# Antibody Fv design against an Arsenophonus secreted effector protein

The target is a secreted effector protein from Arsenophonus: MSLSIGKNFFIREKISIGDIKEIQKNNSPIQLTLWEKIKDFFFSTGKEKAYSCIAKLNNALTELNSIEAKKHFLTLKDLASEEYKNHFLEYCYHDNYGEKIKVFELKDNRWETIIKFDYSSDENFFSYRILDVKITNL

The starting Fv, numbered sequentially along each chain: VH: EVQLVQSGAEVKKPGASVKVSCKASGYTFTSYIIHWVRQAPGQGLEWMGRIIPNDGETNYAQKFQGRVTMTRDTSISTAYMELSRLRSDDTAVYYCARGSLSYWGQGTLVTVSS VL: QSVLTQPPSVSEAPRQRVTISCSGSSSFMGFAVVHWYQQLPGKAPKLLIYYNDTRAAGVSDRFSGSKSGTSASLAISGLQSEDEADYYCAALDTNTPAYVFGGGTKLTVL

Computed backbone of the complex, before any changes:
């Protein structure tokens, strides 16, 4: 059973250095894999803009930049066709210490989470997951 | 306002070590990655590595692996870069930069002369 | 190892327009996001354009960025003598991860 992803260290989902290196060693471009899972969300819009936005979102998450990650997540949602906008989730919760945690989550056609990131308003916590890779700065 | 203020210029002999400091202000230090970038005289920018100030996790460019150590002290919002076994071709200006390299320190000249 | 290639120098007359290119392999640059920096003599680099095409705060609209496929471009219109500087592109290789800089381009306004 995985630990919940949250603000504090004892609720964070564990991820090993081996898992990160395994993904990087396989040299599978995360952007391309993400695009293949959601490209149909953009059938009525500019797919080129959506593809570029996925690159920007992936870059922002890799840099642990919550401001840019939120910006590009919401831009990607705006580009999606109306019937797929409900696959882009935005919600919040309070952790065990009372800190408000903002959450952004994208689900694919099978309603499996392929992107998730969350951060605290006090900027002490940032965590993200892209496909099978999870990175936490706390 | 975001500021990164670095320690002063240093003159070193080959074989010595240097430790450059980078004091951050105007933001939550633990929320952003700190990168180190150097520039030899008349040359381009060269990425050396980065540190995640929250847990101290580092990632170094392969060229510097084994010679560079990046640390931080979160109590004083300060990042450090130490380069050992200095050579004359390590003479450069060393910069710290935050996040997507959006804010830069003023640079620290390290001169290595025999 | 990922590489970004820039011309070593470009020159153009005052009030004209110049572009500076930045290119790389499809396996790196095809998935990259490009940032641009201006470095005036004796100064630290300054962010001009980030995420391919977004101007940093306080940067003149004479500066613009674009990216297409494996090539990115910085454009500077209305050239002024104070634009003489070195210009660098940079991109994060999200697989390693590590930042990669282009070799830099010296702009001369003649």
């Amino acid at each position: 059973m995985s630990l919940s992803i949250g603000k504090n260290f004892f609720i964070r989902e564990k991820i090993s250095i081996g898992d990160i290196k395994e993904i990087q060693k396989n040299n599978s471009p995360i952007q391309l894999t993400l695009w293949e899972k959601i490209k149909d969300f953009f059938f009525s819009t500019g797919k080129e803009k959506a593809y570029s936005c996925i690159a920007k979102l992936n870059n922002a998450l890799t840099e642990l930049n919550s401001i840019e990650a939120k910006k590009h997540f919401l831009t990607l949602k705006d580009l999606a066709s109306e019937e797929y906008k409900n696959h882009f989730l935005e919600y919040c919760y309070h952790d065990n210490y009372g800190e408000k945690i903002k959450v952004f989550e994208l689900k694919d056609n099978r309603w499996e989470t392929i992107i998730k990131f969350d951060y605290s308003s006090d900027e002490n916590f940032f965590s993200y997951r892209i496909l099978d890779v999870k990175i936490t700065n706390l | 306002e975001v500021q990164l203020v670095q320690s002063g210029a240093e003159v070193k002999k080959p074989g010595a070590s240097v430790k450059v400091s980078c004091k951050a202000s105007g933001y939550t230090f633990t929320s952003y990655i700190i990168h180190w970038v150097r520039q030899a005289p008349g040359q381009g920018l060269e990425w050396m590595g980065r540190i995640i100030p929250n847990d101290g996790e580092t990632n170094y460019a392969q060229k510097f692996q084994g010679r560079v150590t990046m640390t931080r002290d979160t109590s004083i919002s300060t990042a450090y870069m130490e380069l050992s076994r200095l050579r004359s071709d390590d003479t450069a200006v060393y910069y710290c930069a935050r996040g997507s390299l959006s804010y830069w320190g003023q640079g620290t000249l390290v001169t290595v002369s025999s | 190892q990922s590489v970004l290639t820039q011309p070593p120098s470009v020159s153009e007359a005052p009030r004209q327009r110049v572009t500076i290119s930045c290119s790389g392999s499809s396996s790196f640059m095809g998935f990259a996001v490009v940032h641009w920096y201006q470095q005036l003599p004796g100064k630290a680099p300054k962010l001009l354009i980030y995420y391919n095409d977004t101007r940093a705060a306080g940067v003149s609209d004479r500066f613009s960025g674009s990216k297409s496929g494996t090539s990115a471009s910085l454009a500077i219109s209305g050239l002024q003598s104070e634009d003489e500087a070195d210009y660098y592109c940079a991109a994060l290789d999200t697989n390693t991860p590590a930042y990669v800089f282009g070799g830099g381009t010296k702009l001369t306004v003649l």

All structures and binding outcomes described here are computed predictions, not measurements.

## Round 1: light-chain Leu92

With proline in place of light-chain Leu92, predicted binding is much weaker. The leucine, in CDR-L3, rests against target Asn59, Thr62 and Glu63, whereas the variant has no reliably modelled pose. Proline offers less hydrophobic reach and restricts the backbone, so it may both leave a gap and distort the loop. The starting design remains the current lead.

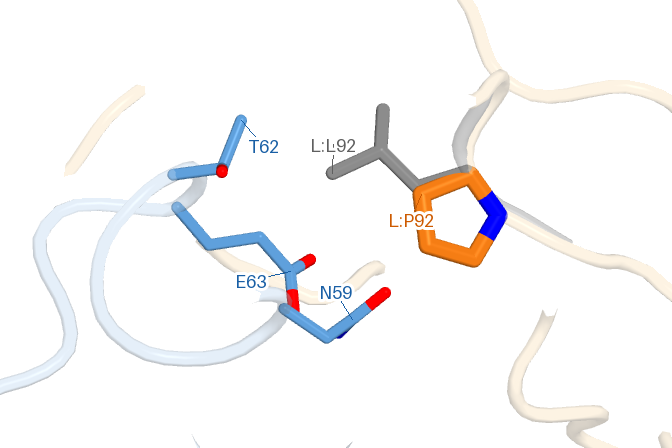
Proline (orange) in place of light-chain Leu92 (gray), with target Asn59, Thr62 and Glu63 in blue. In every panel, a dashed line is a polar contact in that particular model; only those that persist from model to model count as bonds in the text.

## Round 2: light-chain Leu92

Tyrosine in place of light-chain Leu92 is predicted to weaken binding greatly and is discarded. The complex is too uncertain to show new contacts, but a rigid aromatic ring may not fit the space leucine occupies beside target Thr62 and Glu63.

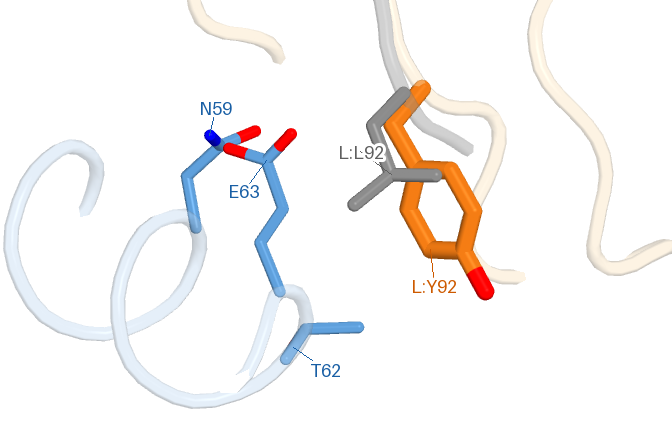
Tyrosine in place of light-chain Leu92, beside target Asn59, Thr62 and Glu63.

## Round 3: light-chain Tyr51 and Leu92

Tryptophan in place of light-chain Tyr51, together with methionine in place of light-chain Leu92, comes out far behind in the prediction. In the current lead, this CDR-L2 tyrosine lies against target Lys56, Ala60, Glu68 and His72, and hydrogen bonds to target Asn59 and the Ala60 backbone. Tryptophan is bulkier and lacks the hydroxyl, while methionine loses leucine's branched shape. The variant cannot be placed with confidence, and either replacement could be responsible. Neither is kept.

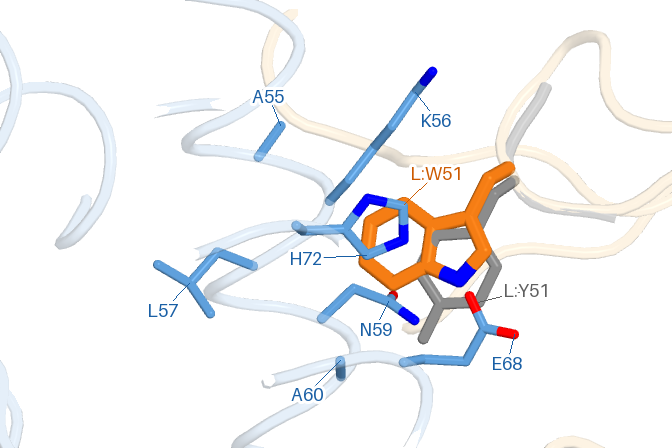
Tryptophan in place of light-chain Tyr51, near target Lys56, Asn59, Ala60, Glu68 and His72.

## Round 4: light-chain Val33

With aspartate in place of light-chain Val33, predicted affinity falls sharply. This CDR-L1 valine sits on a target helix at Ala55, Lys56 and Asn59. No dependable pose emerges for the variant, but the cost of stripping water from a carboxylate probably outweighs any attraction to the lysine. Valine stays.

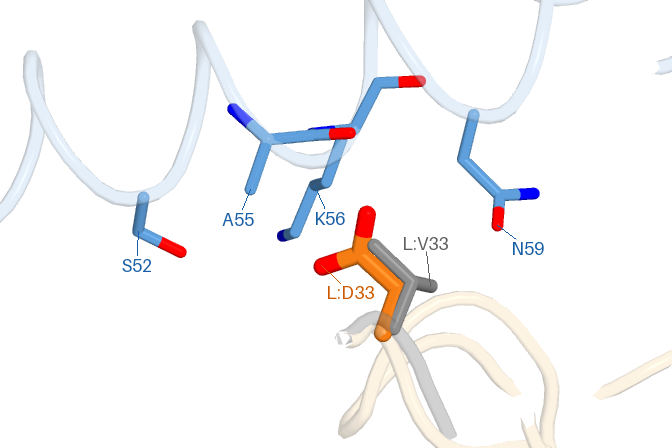
Aspartate in place of light-chain Val33, with target Ser52, Ala55, Lys56 and Asn59.

## Round 5: light-chain Thr94

Asparagine in place of light-chain Thr94 is expected to make a much weaker binder. The CDR-L3 threonine contacts target Thr62, and the variant's binding mode is unresolved. Both side chains are polar, so threonine's compact, branched shape may be what matters. The starting design is still the current lead.

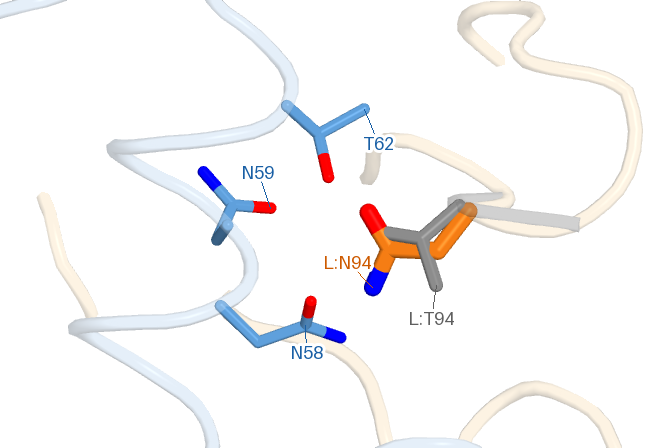
Asparagine in place of light-chain Thr94, beside target Asn58, Asn59 and Thr62.

## Round 6: heavy-chain Asp55

With asparagine in place of heavy-chain Asp55, predicted binding is much stronger. The CDR-H2 aspartate only grazes target Asn137, while asparagine settles against that residue and hydrogen bonds to its backbone. Neighbouring heavy-chain Asn54 also gains hydrogen bonds to the backbones of target Asn124 and Asn137.

The replacement keeps nearly the same shape but removes a charge and adds a hydrogen-bond donor. That plausibly suits the backbone carbonyls near the target's C-terminus. This variant becomes the current lead.

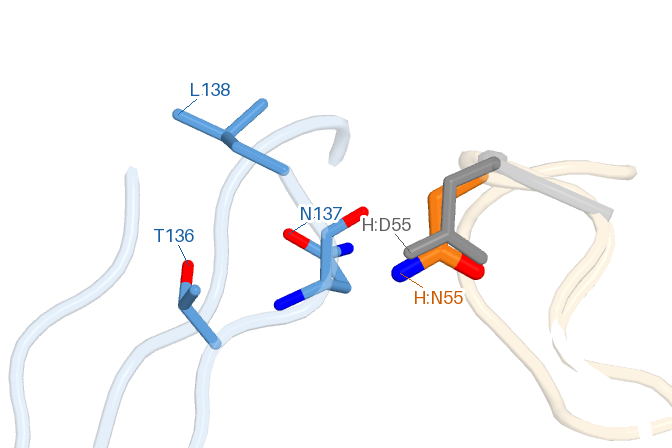
Asparagine in place of heavy-chain Asp55, with target Thr136, Asn137 and Leu138.

## Round 7: light-chain Phe31 and Pro97

Asparagine in place of light-chain Phe31 and leucine in place of light-chain Pro97 are together predicted to weaken binding greatly. The CDR-L1 phenylalanine lies against target Pro29 and Gln31, whereas asparagine merely brushes target Gln31, Tyr51, Ala55 and Asn59. In CDR-L3, proline's contact with target Thr62 gives way to leucine's with target Ile17 and Ile20. Light-chain Tyr51 and Leu92 also lose their hold on target Asn59.

Lost aromatic packing or a shifted light chain could explain the result, though the replacements' effects cannot be separated. Both are dropped.

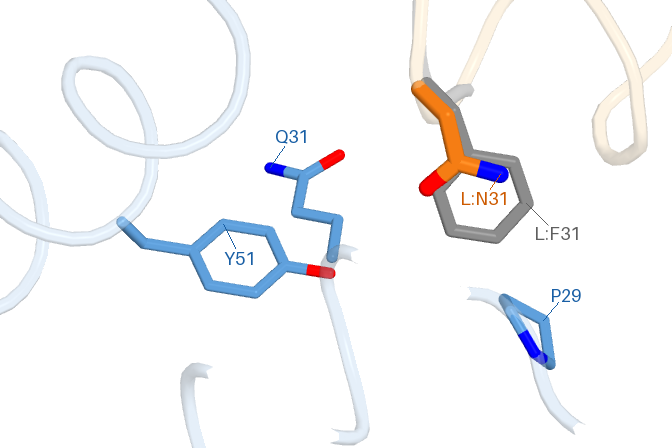
Asparagine in place of light-chain Phe31, near target Pro29, Gln31 and Tyr51.

## Round 8: light-chain Gly30 and Tyr50

With histidine in place of light-chain Gly30 and lysine in place of light-chain Tyr50, predicted affinity rises. The CDR-L1 glycine has no persistent contact, but histidine leans on target Tyr51 and hydrogen bonds to it. The framework tyrosine scarcely reaches target Glu68 and Lys71, while lysine forms a salt bridge with that glutamate.

Light-chain Thr94 picks up contact with target Asn59, while light-chain Tyr51 loses its contacts with that residue and its hydrogen bond to the target Ala60 backbone. The gains appear to outweigh the losses, although neither replacement can be credited alone. Both enter the current lead.

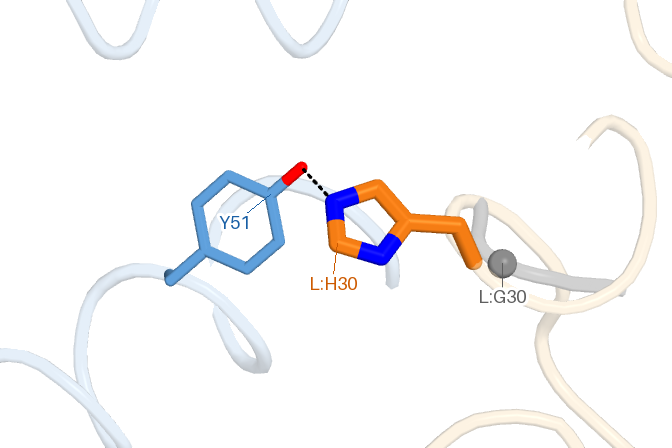
Histidine in place of light-chain Gly30, beside target Tyr51.

## Round 9: light-chain Tyr51 and Leu92

A variant with valine in place of light-chain Tyr51 and arginine in place of light-chain Leu92 comes out far behind in the prediction. Its position on the target is uncertain. Valine is probably too small to cover the tyrosine's patch at target Lys56, Ala60, Glu68 and His72. Arginine may crowd the leucine's site at target Thr62 and Glu63 despite the complementary charge. Either could account for the loss, and the current lead stands.

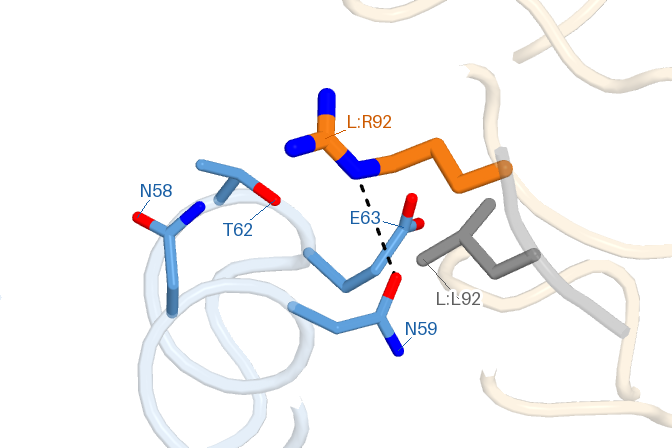
Arginine in place of light-chain Leu92, with target Asn58, Asn59, Thr62 and Glu63.

## Round 10: heavy-chain Arg50 and light-chain Phe31

With tyrosine in place of heavy-chain Arg50 and lysine in place of light-chain Phe31, predicted binding is far weaker, and no trustworthy pose results. Lysine would bring charge to the patch that phenylalanine covers at target Pro29, Gln31 and Leu32. The CDR-H2 arginine has no stable target contact, so contacts cannot explain whatever share it has in the loss. Neither replacement is retained.

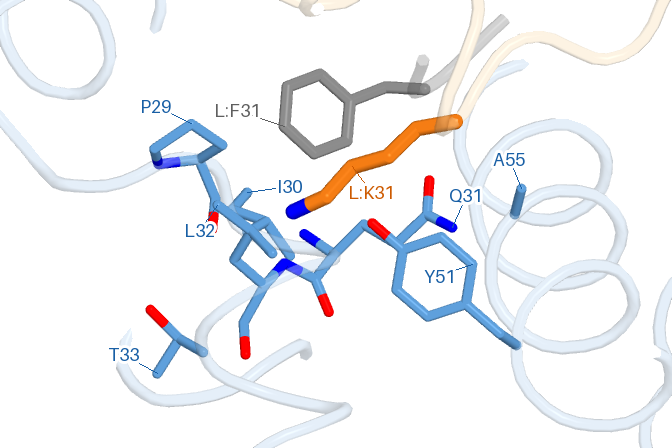
Lysine in place of light-chain Phe31, among target residues including Pro29, Gln31 and Leu32.

## Round 11: heavy-chain Tyr32 and light-chain Asp53

Aspartate in place of heavy-chain Tyr32, combined with threonine in place of light-chain Asp53, makes predicted affinity fall steeply. The CDR-H1 tyrosine only skims target Asn65 and Ile67, while light-chain Asp53, in CDR-L2, forms a salt bridge with target Lys56. The variant has no well-defined pose. Threonine cannot supply that bridge, and the new aspartate may be repelled by nearby acidic target residues, but the pair does not isolate either cause. The current lead is unchanged.

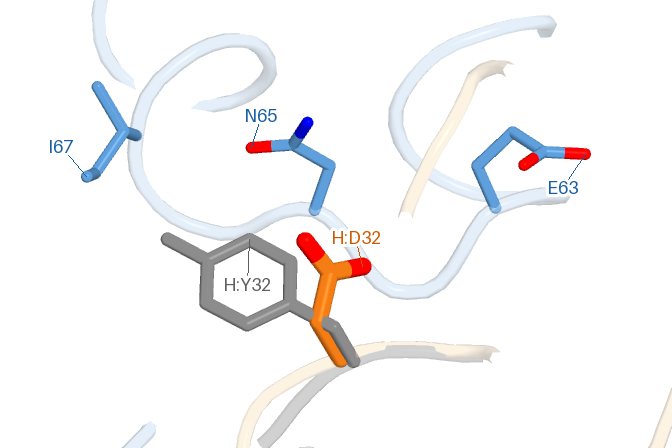
Aspartate in place of heavy-chain Tyr32, near target Glu63, Asn65 and Ile67.

## Round 12: heavy-chain Asn55

Aspartate in place of heavy-chain Asn55, restoring the starting residue, is predicted to weaken binding. In the current lead, the asparagine hydrogen bonds to the target Thr136 backbone and rests against target Asn137 and Leu138. Aspartate keeps no lasting contact. Heavy-chain Ile52 also loses target Asn137, and light-chain Thr94 loses a hydrogen bond to target Asn58.

New contacts between heavy-chain Asn54 and target Leu138 apparently do not compensate. As in round 6, the neutral amide seems to suit this site better, and it stays.

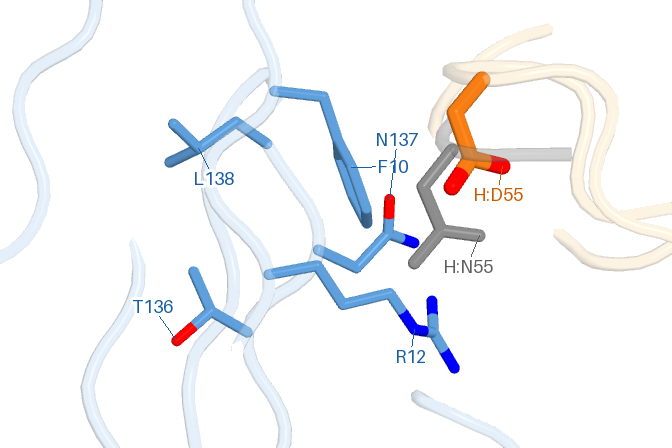
Aspartate in place of heavy-chain Asn55, with target Phe10, Arg12, Thr136, Asn137 and Leu138.

## Round 13: heavy-chain Tyr32

With arginine in place of heavy-chain Tyr32, the Fv is expected to be a stronger binder. Where tyrosine hardly meets target Asn65 and Ile67, arginine lies against Asn65, hydrogen bonds to it and forms a salt bridge with target Glu123. Light-chain Tyr99 gains a hydrogen bond to target Glu63, while heavy-chain Ser31 loses its bond to the target Glu123 backbone. Arginine's reach and positive charge probably suit these polar, acidic loops. The replacement joins the current lead.

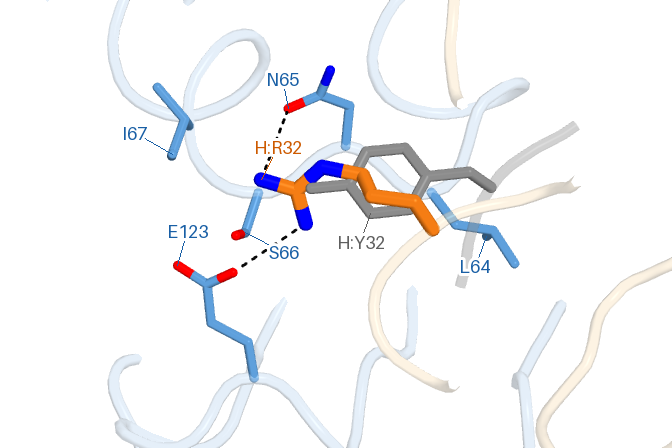
Arginine in place of heavy-chain Tyr32, near target Asn65, Ile67 and Glu123.

## Round 14: light-chain Tyr51

Glycine in place of light-chain Tyr51 comes out behind in the prediction. Its backbone hydrogen bonds to target Lys56, but the ring's contacts with target Lys56, Ala60, Glu68 and His72 disappear. So does the salt bridge from light-chain Asp53 to target Lys56, suggesting that the ring both covers the helices and helps position that lysine. Tyrosine is kept.

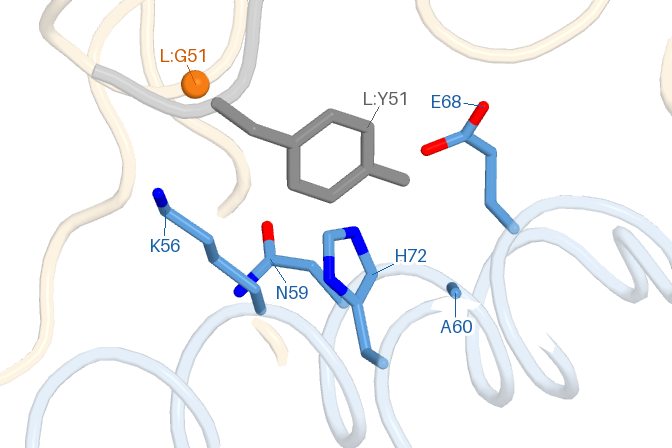
Glycine in place of light-chain Tyr51, with target Lys56, Asn59, Ala60, Glu68 and His72.

## Final design

The best design is the one from round 13, with much stronger predicted binding than the start. It carries the new heavy-chain Arg32 and Asn55 and light-chain His30 and Lys50, and its interface is modelled with confidence.

Final sequence: VH: EVQLVQSGAEVKKPGASVKVSCKASGYTFTSRIIHWVRQAPGQGLEWMGRIIPNNGETNYAQKFQGRVTMTRDTSISTAYMELSRLRSDDTAVYYCARGSLSYWGQGTLVTVSS VL: QSVLTQPPSVSEAPRQRVTISCSGSSSFMHFAVVHWYQQLPGKAPKLLIKYNDTRAAGVSDRFSGSKSGTSASLAISGLQSEDEADYYCAALDTNTPAYVFGGGTKLTVL

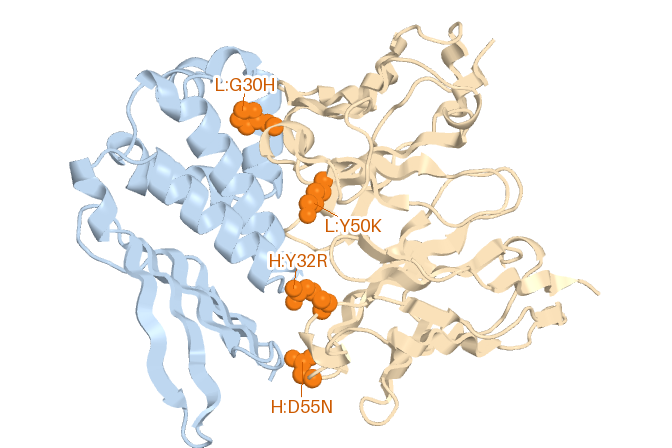
The whole final complex, with the target pale blue, the binder pale orange and the side chains that differ from the start as orange spheres.

## What this target wants from a binder

Along the target helix spanning Ala55 to Glu63, the predictions favor close-fitting light-chain side chains: nonpolar Val33 and Leu92, compact Thr94 and aromatic Tyr51. Light-chain Phe31 covers the patch around target Pro29, though its importance is inferred only from paired replacements.

Around this core, they favor hydrogen-bond donors and complementary charges. The clearest cases are neutral heavy-chain Asn55 against the target's C-terminal backbone and long, positive heavy-chain Arg32 toward target Asn65 and Glu123. Light-chain His30 and Lys50, facing target Tyr51 and Glu68 respectively, are favored as a pair, and acidic light-chain Asp53 partners target Lys56 in the model.

The predictions argue against aspartate at light-chain position 33 or heavy-chain position 55. In the light chain, they also disfavor proline or tyrosine at 92, asparagine at 94 and glycine at 51. Overall, they favor preserving the packed residues and adding matched polar contacts where the binder only just reaches the target.